# Substitutions in a minibinder against SecC

The target is the zinc chelation protein SecC from Halomonadaceae.

Target sequence: MKVPDISKPYVRRFCESVVPRARPERVKHQPLVDAEAAECFRVVEAHVAANGGEAVIGWAIWEWRKVMIEAEFHAVWRDPNGKLLDLTPQGFKPPRILFVPDPQRQYEGVQVNNIRRPLREDERITRYIDLWQQRFELLNEGDLANQHGLVGVSELRLGEIEDAMYQTRRSLALDFGPG

Starting binder, 65 residues: MKKIQVVKAPSDGSAASSLTAYISEDGKTARIRGYGPNSSIEEKFVKLKKEPKTPEELVDLWENA

This is the structural model for those sequences.
Amino acid sequence: MKVPDISKPYVRRFCESVVPRARPERVKHQPLVDAEAAECFRVVEAHVAANGGEAVIGWAIWEWRKVMIEAEFHAVWRDPNGKLLDLTPQGFKPPRILFVPDPQRQYEGVQVNNIRRPLREDERITRYIDLWQQRFELLNEGDLANQHGLVGVSELRLGEIEDAMYQTRRSLALDFGPG
Amino acid sequence: MKKIQVVKAPSDGSAASSLTAYISEDGKTARIRGYGPNSSIEEKFVKLKKEPKTPEELVDLWENA
Repeated sequence: MKVPDISKPYVRRFCESVVPRARPERVKHQPLVDAEAAECFRVVEAHVAANGGEAVIGWAIWEWRKVMIEAEFHAVWRDPNGKLLDLTPQGFKPPRILFVPDPQRQYEGVQVNNIRRPLREDERITRYIDLWQQRFELLNEGDLANQHGLVGVSELRLGEIEDAMYQTRRSLALDFGPG
Repeated sequence: MKKIQVVKAPSDGSAASSLTAYISEDGKTARIRGYGPNSSIEEKFVKLKKEPKTPEELVDLWENA
């Protein structure tokens, strides 16, 4: 996945589909040394408590070129001077992220699924997006939904979904490059 | 082939990630797939000194591979 180029019309249209009257920003990626990945709401909350400013809730925008574009529910820090900074580690180290503030949405302490859209007509892309939806639903069922942190699992359905996702991704990557 | 799965389930509403390890029958190698919060999927091959017994041990194998 890569940071999309906001100058492209399809990227702007996607941002508008996620947040009405979207105001996308290129936010400096400056992860805190000890910040835990994938806990962006807690990371920003703790940073506000220590340094002032405010949390800004919204969506980080990612792209697999020619395949799909997605929005990840996310939080960034607005410093006391009004500058936005992304404090949470990513799986890679972009200098900036594309971020869409969502002032109408509140952080409610529950997982919010990513929003995903195909960038082309291809049944493998639709299948890949559907498998990510199925994975989200499974991880939010009963016993799994009630657990936090690092959880060992023996759920056979998770393995089946993830194996199908891996094979579908591999098929797409042969044509379009790594996602 | 033995399968070991770990989910990282953030309590703060961030998207979950997961690791799935496929341990060889002789216990000396593993194929580990990581499923990230931004639709990323990665695979690593590691040599094992011992089979990981806890979620933390699997995460350590992944991060150090």

All structures and binding outcomes here are computed predictions, and none has been measured.

## Trial 1: Y35F

Binder Y35, on strand 3, rests against target E162 and hydrogen-bonds to its backbone. Y35F is expected to leave binding about as is, so the starting design remains the baseline. The ring now touches target E162 and M165, and the added nonpolar contact may offset the lost hydrogen bond.

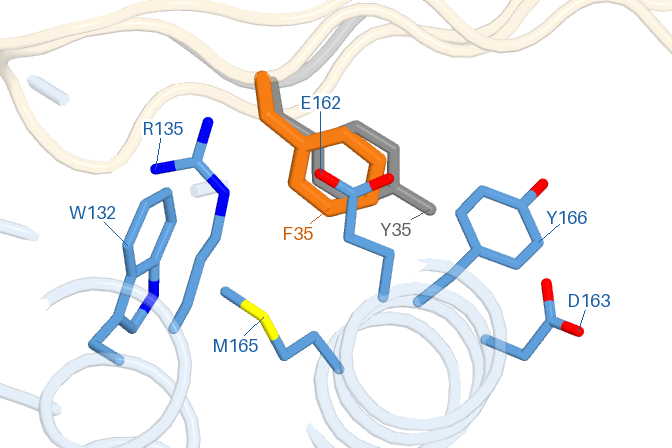
Y35F near target E162 and M165, with the old side chain gray, the new one orange and target residues blue. These views use one predicted model apiece and draw its polar contacts as dashes; a bond that most other predictions lack is treated as absent in the text.

## Trial 2: T20E+Y35L

Binder T20, on strand 2, and Y35 both hydrogen-bond to target E162. The predicted complex with T20E+Y35L is likely looser than with the baseline. L35 meets target W132, E162 and M165, but both hydrogen bonds disappear, and E20 lies near the acidic target residues E162 and D163. Charge repulsion is plausible, though neither substitution is tested alone.

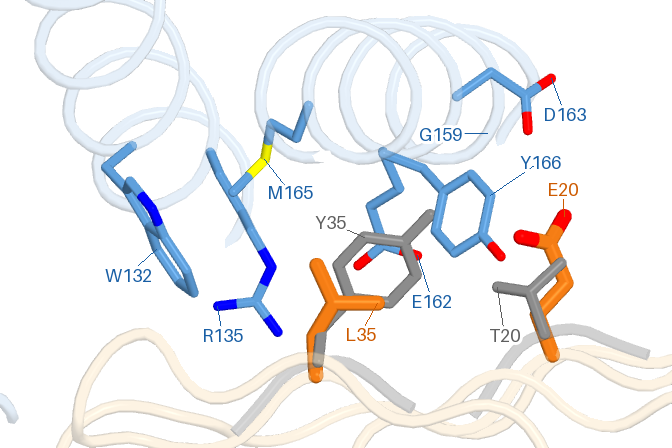
T20E+Y35L with target W132, E162, D163 and M165.

## Trial 3: E43L

Binder E43, on strand 4, lies against target Y166 and hydrogen-bonds to it. The modelled interaction of the E43L variant loses strength against the baseline. Leucine only grazes the tyrosine and cannot accept its hydrogen bond, which probably explains the loss.

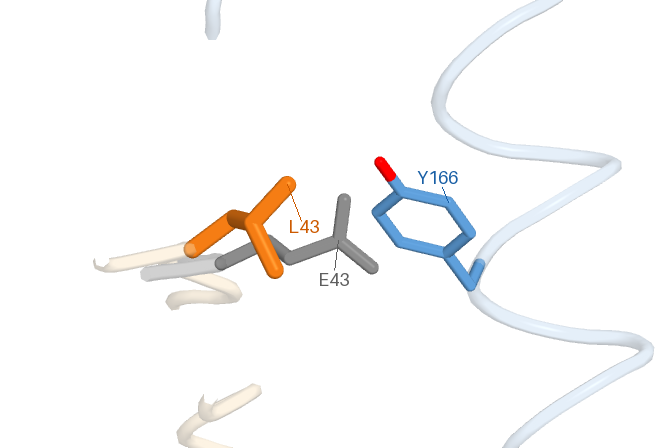
E43L beside target Y166.

## Trial 4: I41Q

Binder I41, on strand 4, nestles among target Y128, W132, M165, Y166 and R169, with its backbone hydrogen-bonded to R169. Applied to this binder, I41Q is predicted to be detrimental to binding. Glutamine hydrogen-bonds to target Y128 and touches R169 but loses the remaining packing. This largely aromatic patch seems to prefer a hydrophobic partner.

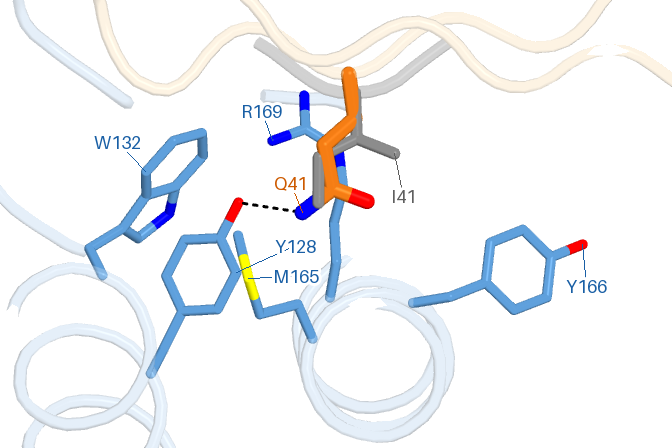
I41Q among target Y128, W132, M165, Y166 and R169.

## Trial 5: E43M

Methionine replaces binder E43, the hydrogen-bond partner of target Y166. The E43M substitution greatly reduces predicted affinity. The binder cannot be placed reliably on the target, so no new contacts can explain the size of the drop. Like leucine, methionine lacks the carboxylate.

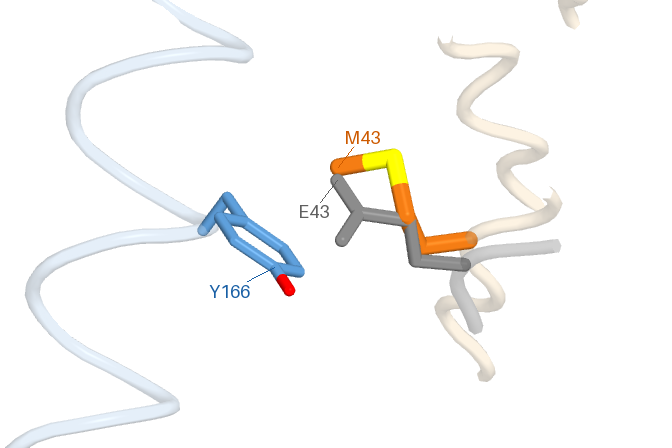
E43M with target Y166.

## Trial 6: I41D

A charged side chain replaces binder I41 in the patch around target Y128, W132 and M165. I41D is expected to weaken binding. Aspartate forms a salt bridge with target R169 but leaves the rest of the patch. As with glutamine, a new polar bond apparently cannot repay the lost hydrophobic contact.

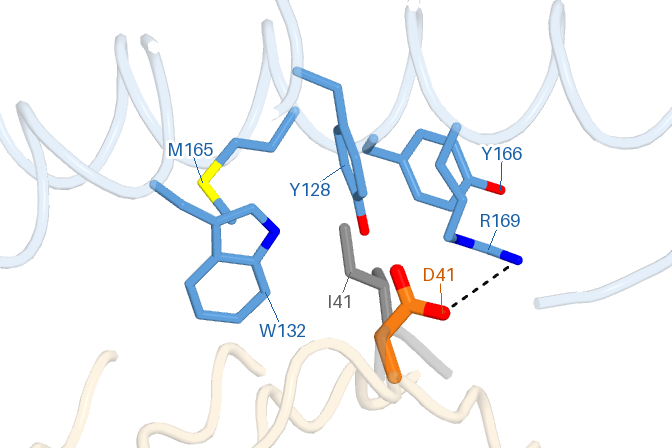
I41D with target Y128, W132, M165, Y166 and R169.

## Trial 7: A15Q

Binder A15, in the loop after strand 1, makes only glancing contact with target A38. The computed complex with A15Q is likely about as tight as the baseline. Glutamine hydrogen-bonds to target N113 and R116 and touches N114 and F136. Nearby contacts shift, with binder D12 letting go of target R42, so gains and losses may cancel.

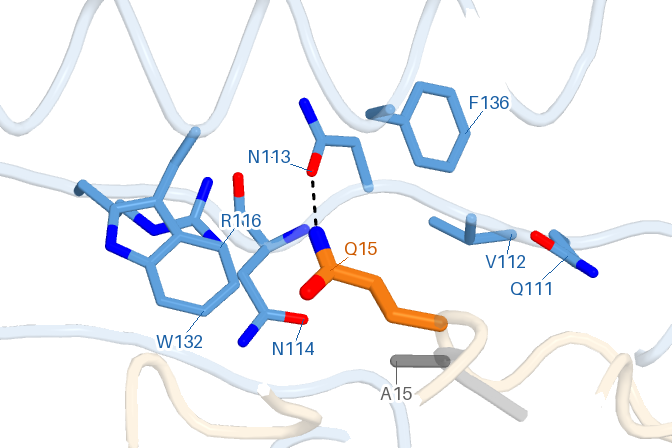
A15Q near target N113, N114, R116 and F136.

## Trial 8: K8F+S11E

Binder K8, on strand 1, forms a salt bridge with target E36, hydrogen-bonds to the A37 backbone and touches L150. Binder S11, in the following loop, hydrogen-bonds to target R42 and touches H148. The predicted interaction of the K8F+S11E variant gains strength, making it the new baseline.

F8 lies against target G149 and L150, while E11 keeps the H148 contact and forms a salt bridge with target R42. Either the aromatic packing or the new charge pair could outweigh the lysine's lost bonds.

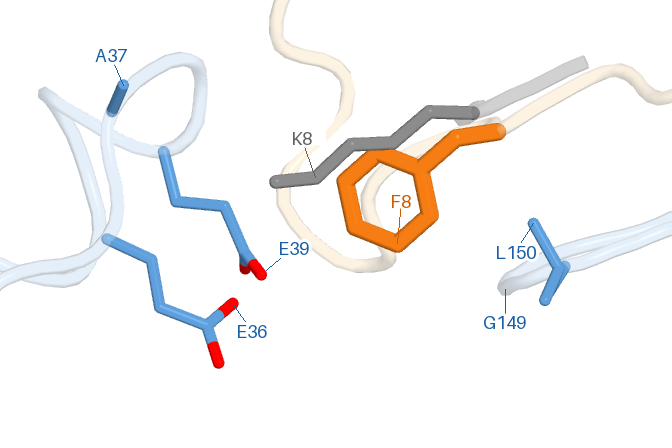
K8F with target E36, A37, G149 and L150.

## Trial 9: K3R

Binder K3, on strand 1, forms a salt bridge with target D163. Applied to this binder, K3R is predicted to be beneficial for binding, and it joins the baseline. Arginine keeps the bridge, touches target G159 and hydrogen-bonds to its backbone. Its broad guanidinium group probably lets it serve both partners at once.

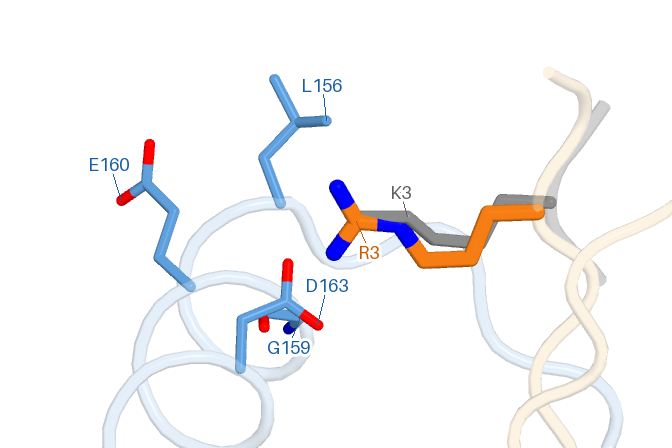
K3R beside target G159 and D163.

## Trial 10: S40P

Binder S40, on strand 4, scarcely reaches target W132. The S40P substitution sharply reduces computed affinity. Proline only brushes target R169 and G179. Binder N38 trades target W62 for E72, and binder S39 loses a hydrogen bond to target E70. Proline restricts the backbone and lacks an amide hydrogen, so it may distort the strand and displace its neighbours.

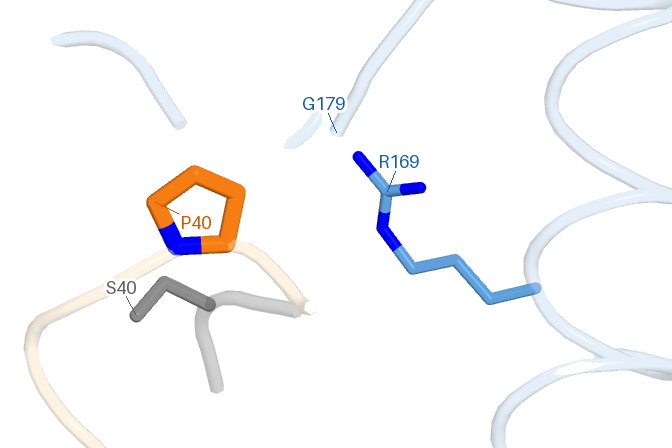
S40P near target R169 and G179.

## Trial 11: Q5R+R33V

Binder Q5, on strand 1, touches target V153 and pairs with its backbone. Binder R33, on strand 3, forms a salt bridge with target D163 and leans on Y166. Q5R+R33V is expected to weaken binding greatly.

R5 touches target L158 and forms a salt bridge with E162 but loses the backbone pairing, while V33 makes no lasting target contact. Either loss could be responsible.

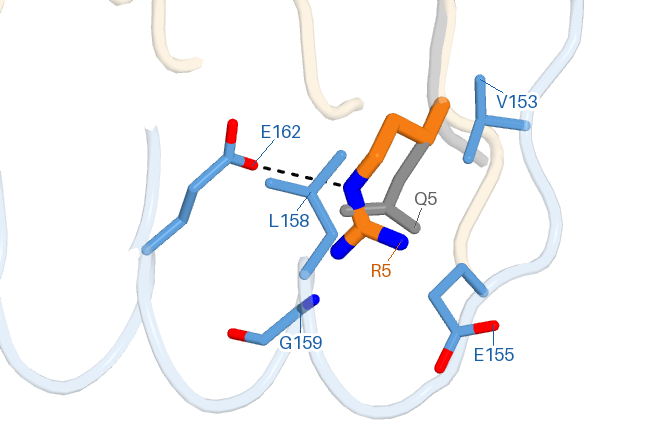
Q5R with target V153, L158 and E162.

## Trial 12: Y35F

Y35F again removes the hydroxyl that bonds to the backbone of target E162, now in a baseline carrying K3R+K8F+S11E. The predicted complex is likely looser than with that baseline. F35 touches target E162 and M165 just as in trial 1, so its contacts do not explain the different outcome. A neutral result may not transfer between backgrounds.

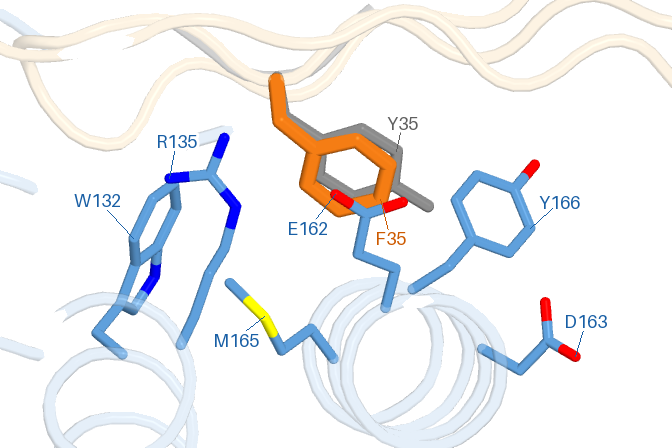
Y35F with target W132, E162 and M165.

## Trial 13: S18Q

Binder S18, on strand 2, hydrogen-bonds to target R135 and E162. The modelled interaction of the S18Q variant loses a great deal of strength against the baseline. Glutamine keeps both partners, and the contacts offer no clear explanation. The longer side chain may fit poorly in a space suited to serine.

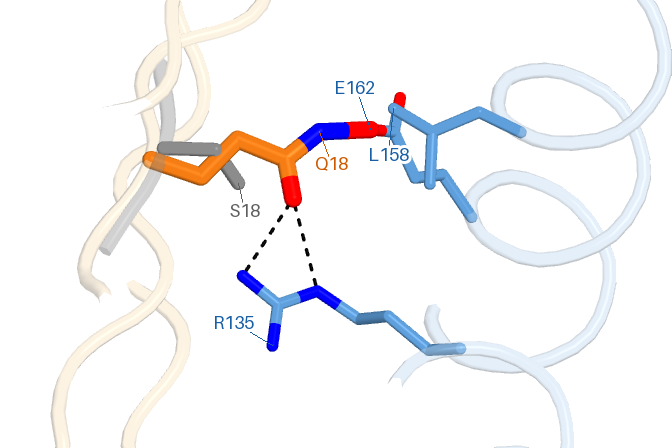
S18Q with target R135, L158 and E162.

## Trial 14: A9Q

Binder A9, just past strand 1, pairs with target G149 through a backbone hydrogen bond. Applied to this binder, A9Q is predicted to be beneficial for binding and is carried forward. Glutamine preserves the pairing, touches target Q147 and H148, and hydrogen-bonds to target Q111 and the backbones of L139 and L144. Its amide appears to satisfy polar groups beyond alanine's reach.

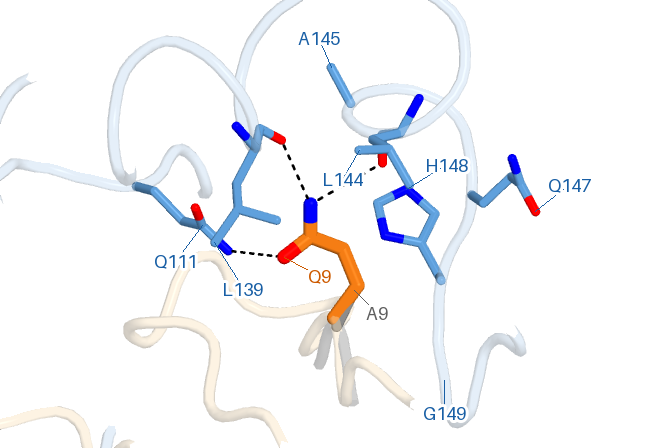
A9Q among target Q111, L139, L144, H148 and G149.

## Trial 15: Q5L+G36S

Binder Q5 pairs with the backbone of target V153 and here touches both V153 and L158. Binder G36, on strand 3, hardly contacts target W132. The Q5L+G36S substitutions enhance predicted affinity, and both enter the baseline.

L5 keeps the glutamine's contacts, including the pairing absent with R5, and plausibly suits these nonpolar neighbours better. S36 still only skims target W132, but binder Y35 gains contact with target W132 and M165. Neither substitution can be credited alone.

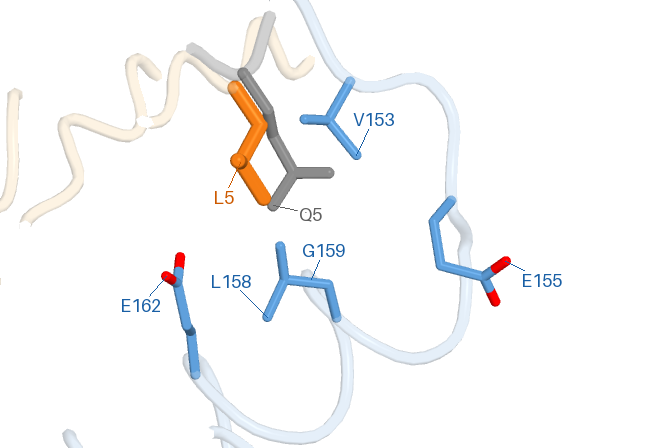
Q5L beside target V153 and L158.

## Trial 16: Y22K+S39Y

Binder Y22, on strand 2, touches and hydrogen-bonds to target D163. Binder S39, on strand 4, hydrogen-bonds to target E70, R116 and, through its own backbone, Y128, and touches W132. Y22K+S39Y is expected to weaken binding.

K22 hardly reaches target D163 despite their opposite charges. Y39 abandons the serine's partners for target G91, and binder I41 loses target Y128 and W132. Tyrosine may be too bulky here, though Y22K could also contribute.

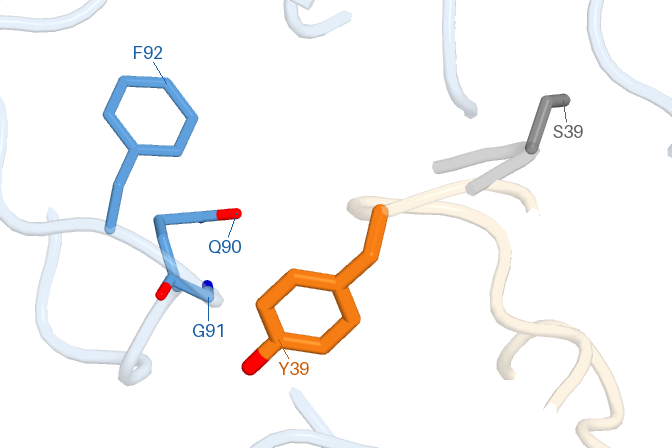
S39Y near target Q90, G91 and F92, with the old binder laid onto the new pose.

## Trial 17: Q9Y+R33V

Binder Q9 hydrogen-bonds to target Q111 and the L139, L144 and G149 backbones, while binder R33 engages target D163 and Y166. The modelled complex with Q9Y+R33V is likely looser than with the baseline.

Y9 lies against target Q147, H148 and V151 but loses the bonds to Q111 and L144, and V33 cannot form the salt bridge. Both variants containing R33V fare worse, which suggests, without isolating it, that the arginine matters.

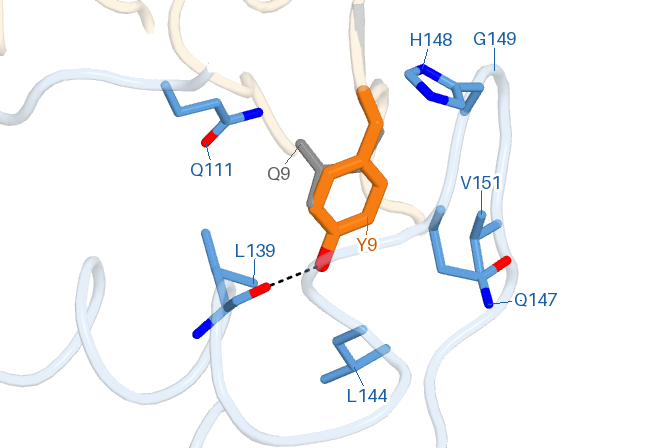
Q9Y with target Q111, L139, L144, H148 and V151.

## The design carrying K3R+Q5L+K8F+A9Q+S11E+G36S

The best design is the baseline set in trial 15. It is predicted to bind far better than the start, and its interface is modelled with confidence.

Final binder: MKRILVVFQPEDGSAASSLTAYISEDGKTARIRGYSPNSSIEEKFVKLKKEPKTPEELVDLWENA

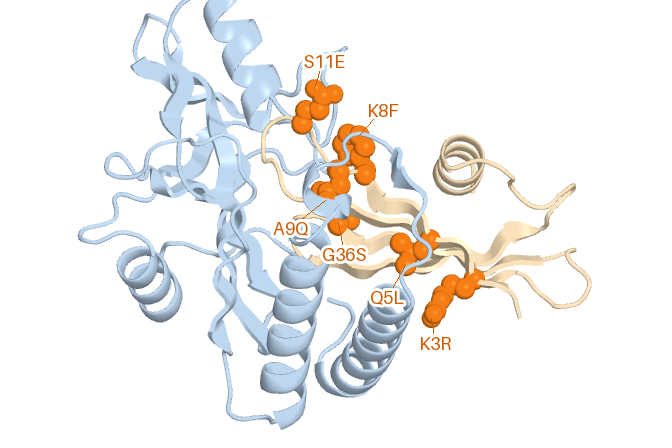
The whole final complex, with the target pale blue, the binder pale orange and side chains that differ from the start as orange spheres.

## What this target wants from a binder

The predictions favor backbone pairing of binder positions 5, 7 and 9 with target V153, V151 and G149, alongside nonpolar side chains at binder positions 5 to 8. In the adjoining loop they favor glutamine at 9, whose amide reaches target Q111. Binder E11, facing target R42, also belongs to the best design, though like L5, F8 and S36 it is tested only in a pair.

Around the acidic target residues E162 and D163, the favored binder offers arginines at 3 and 33 and hydroxyls at 18, 20, 22 and 35. Strand 4 does best with a small polar residue at 39, hydrophobic isoleucine at 41 against target Y128 and W132, and glutamate at 43 for target Y166.

The predictions disfavor proline at binder position 40, glutamine at 18, polar replacements at 41 and nonpolar ones at 43. Paired substitutions also argue, less firmly, against an acid at 20, arginine at 5, valine at 33 and tyrosine at 9 or 39.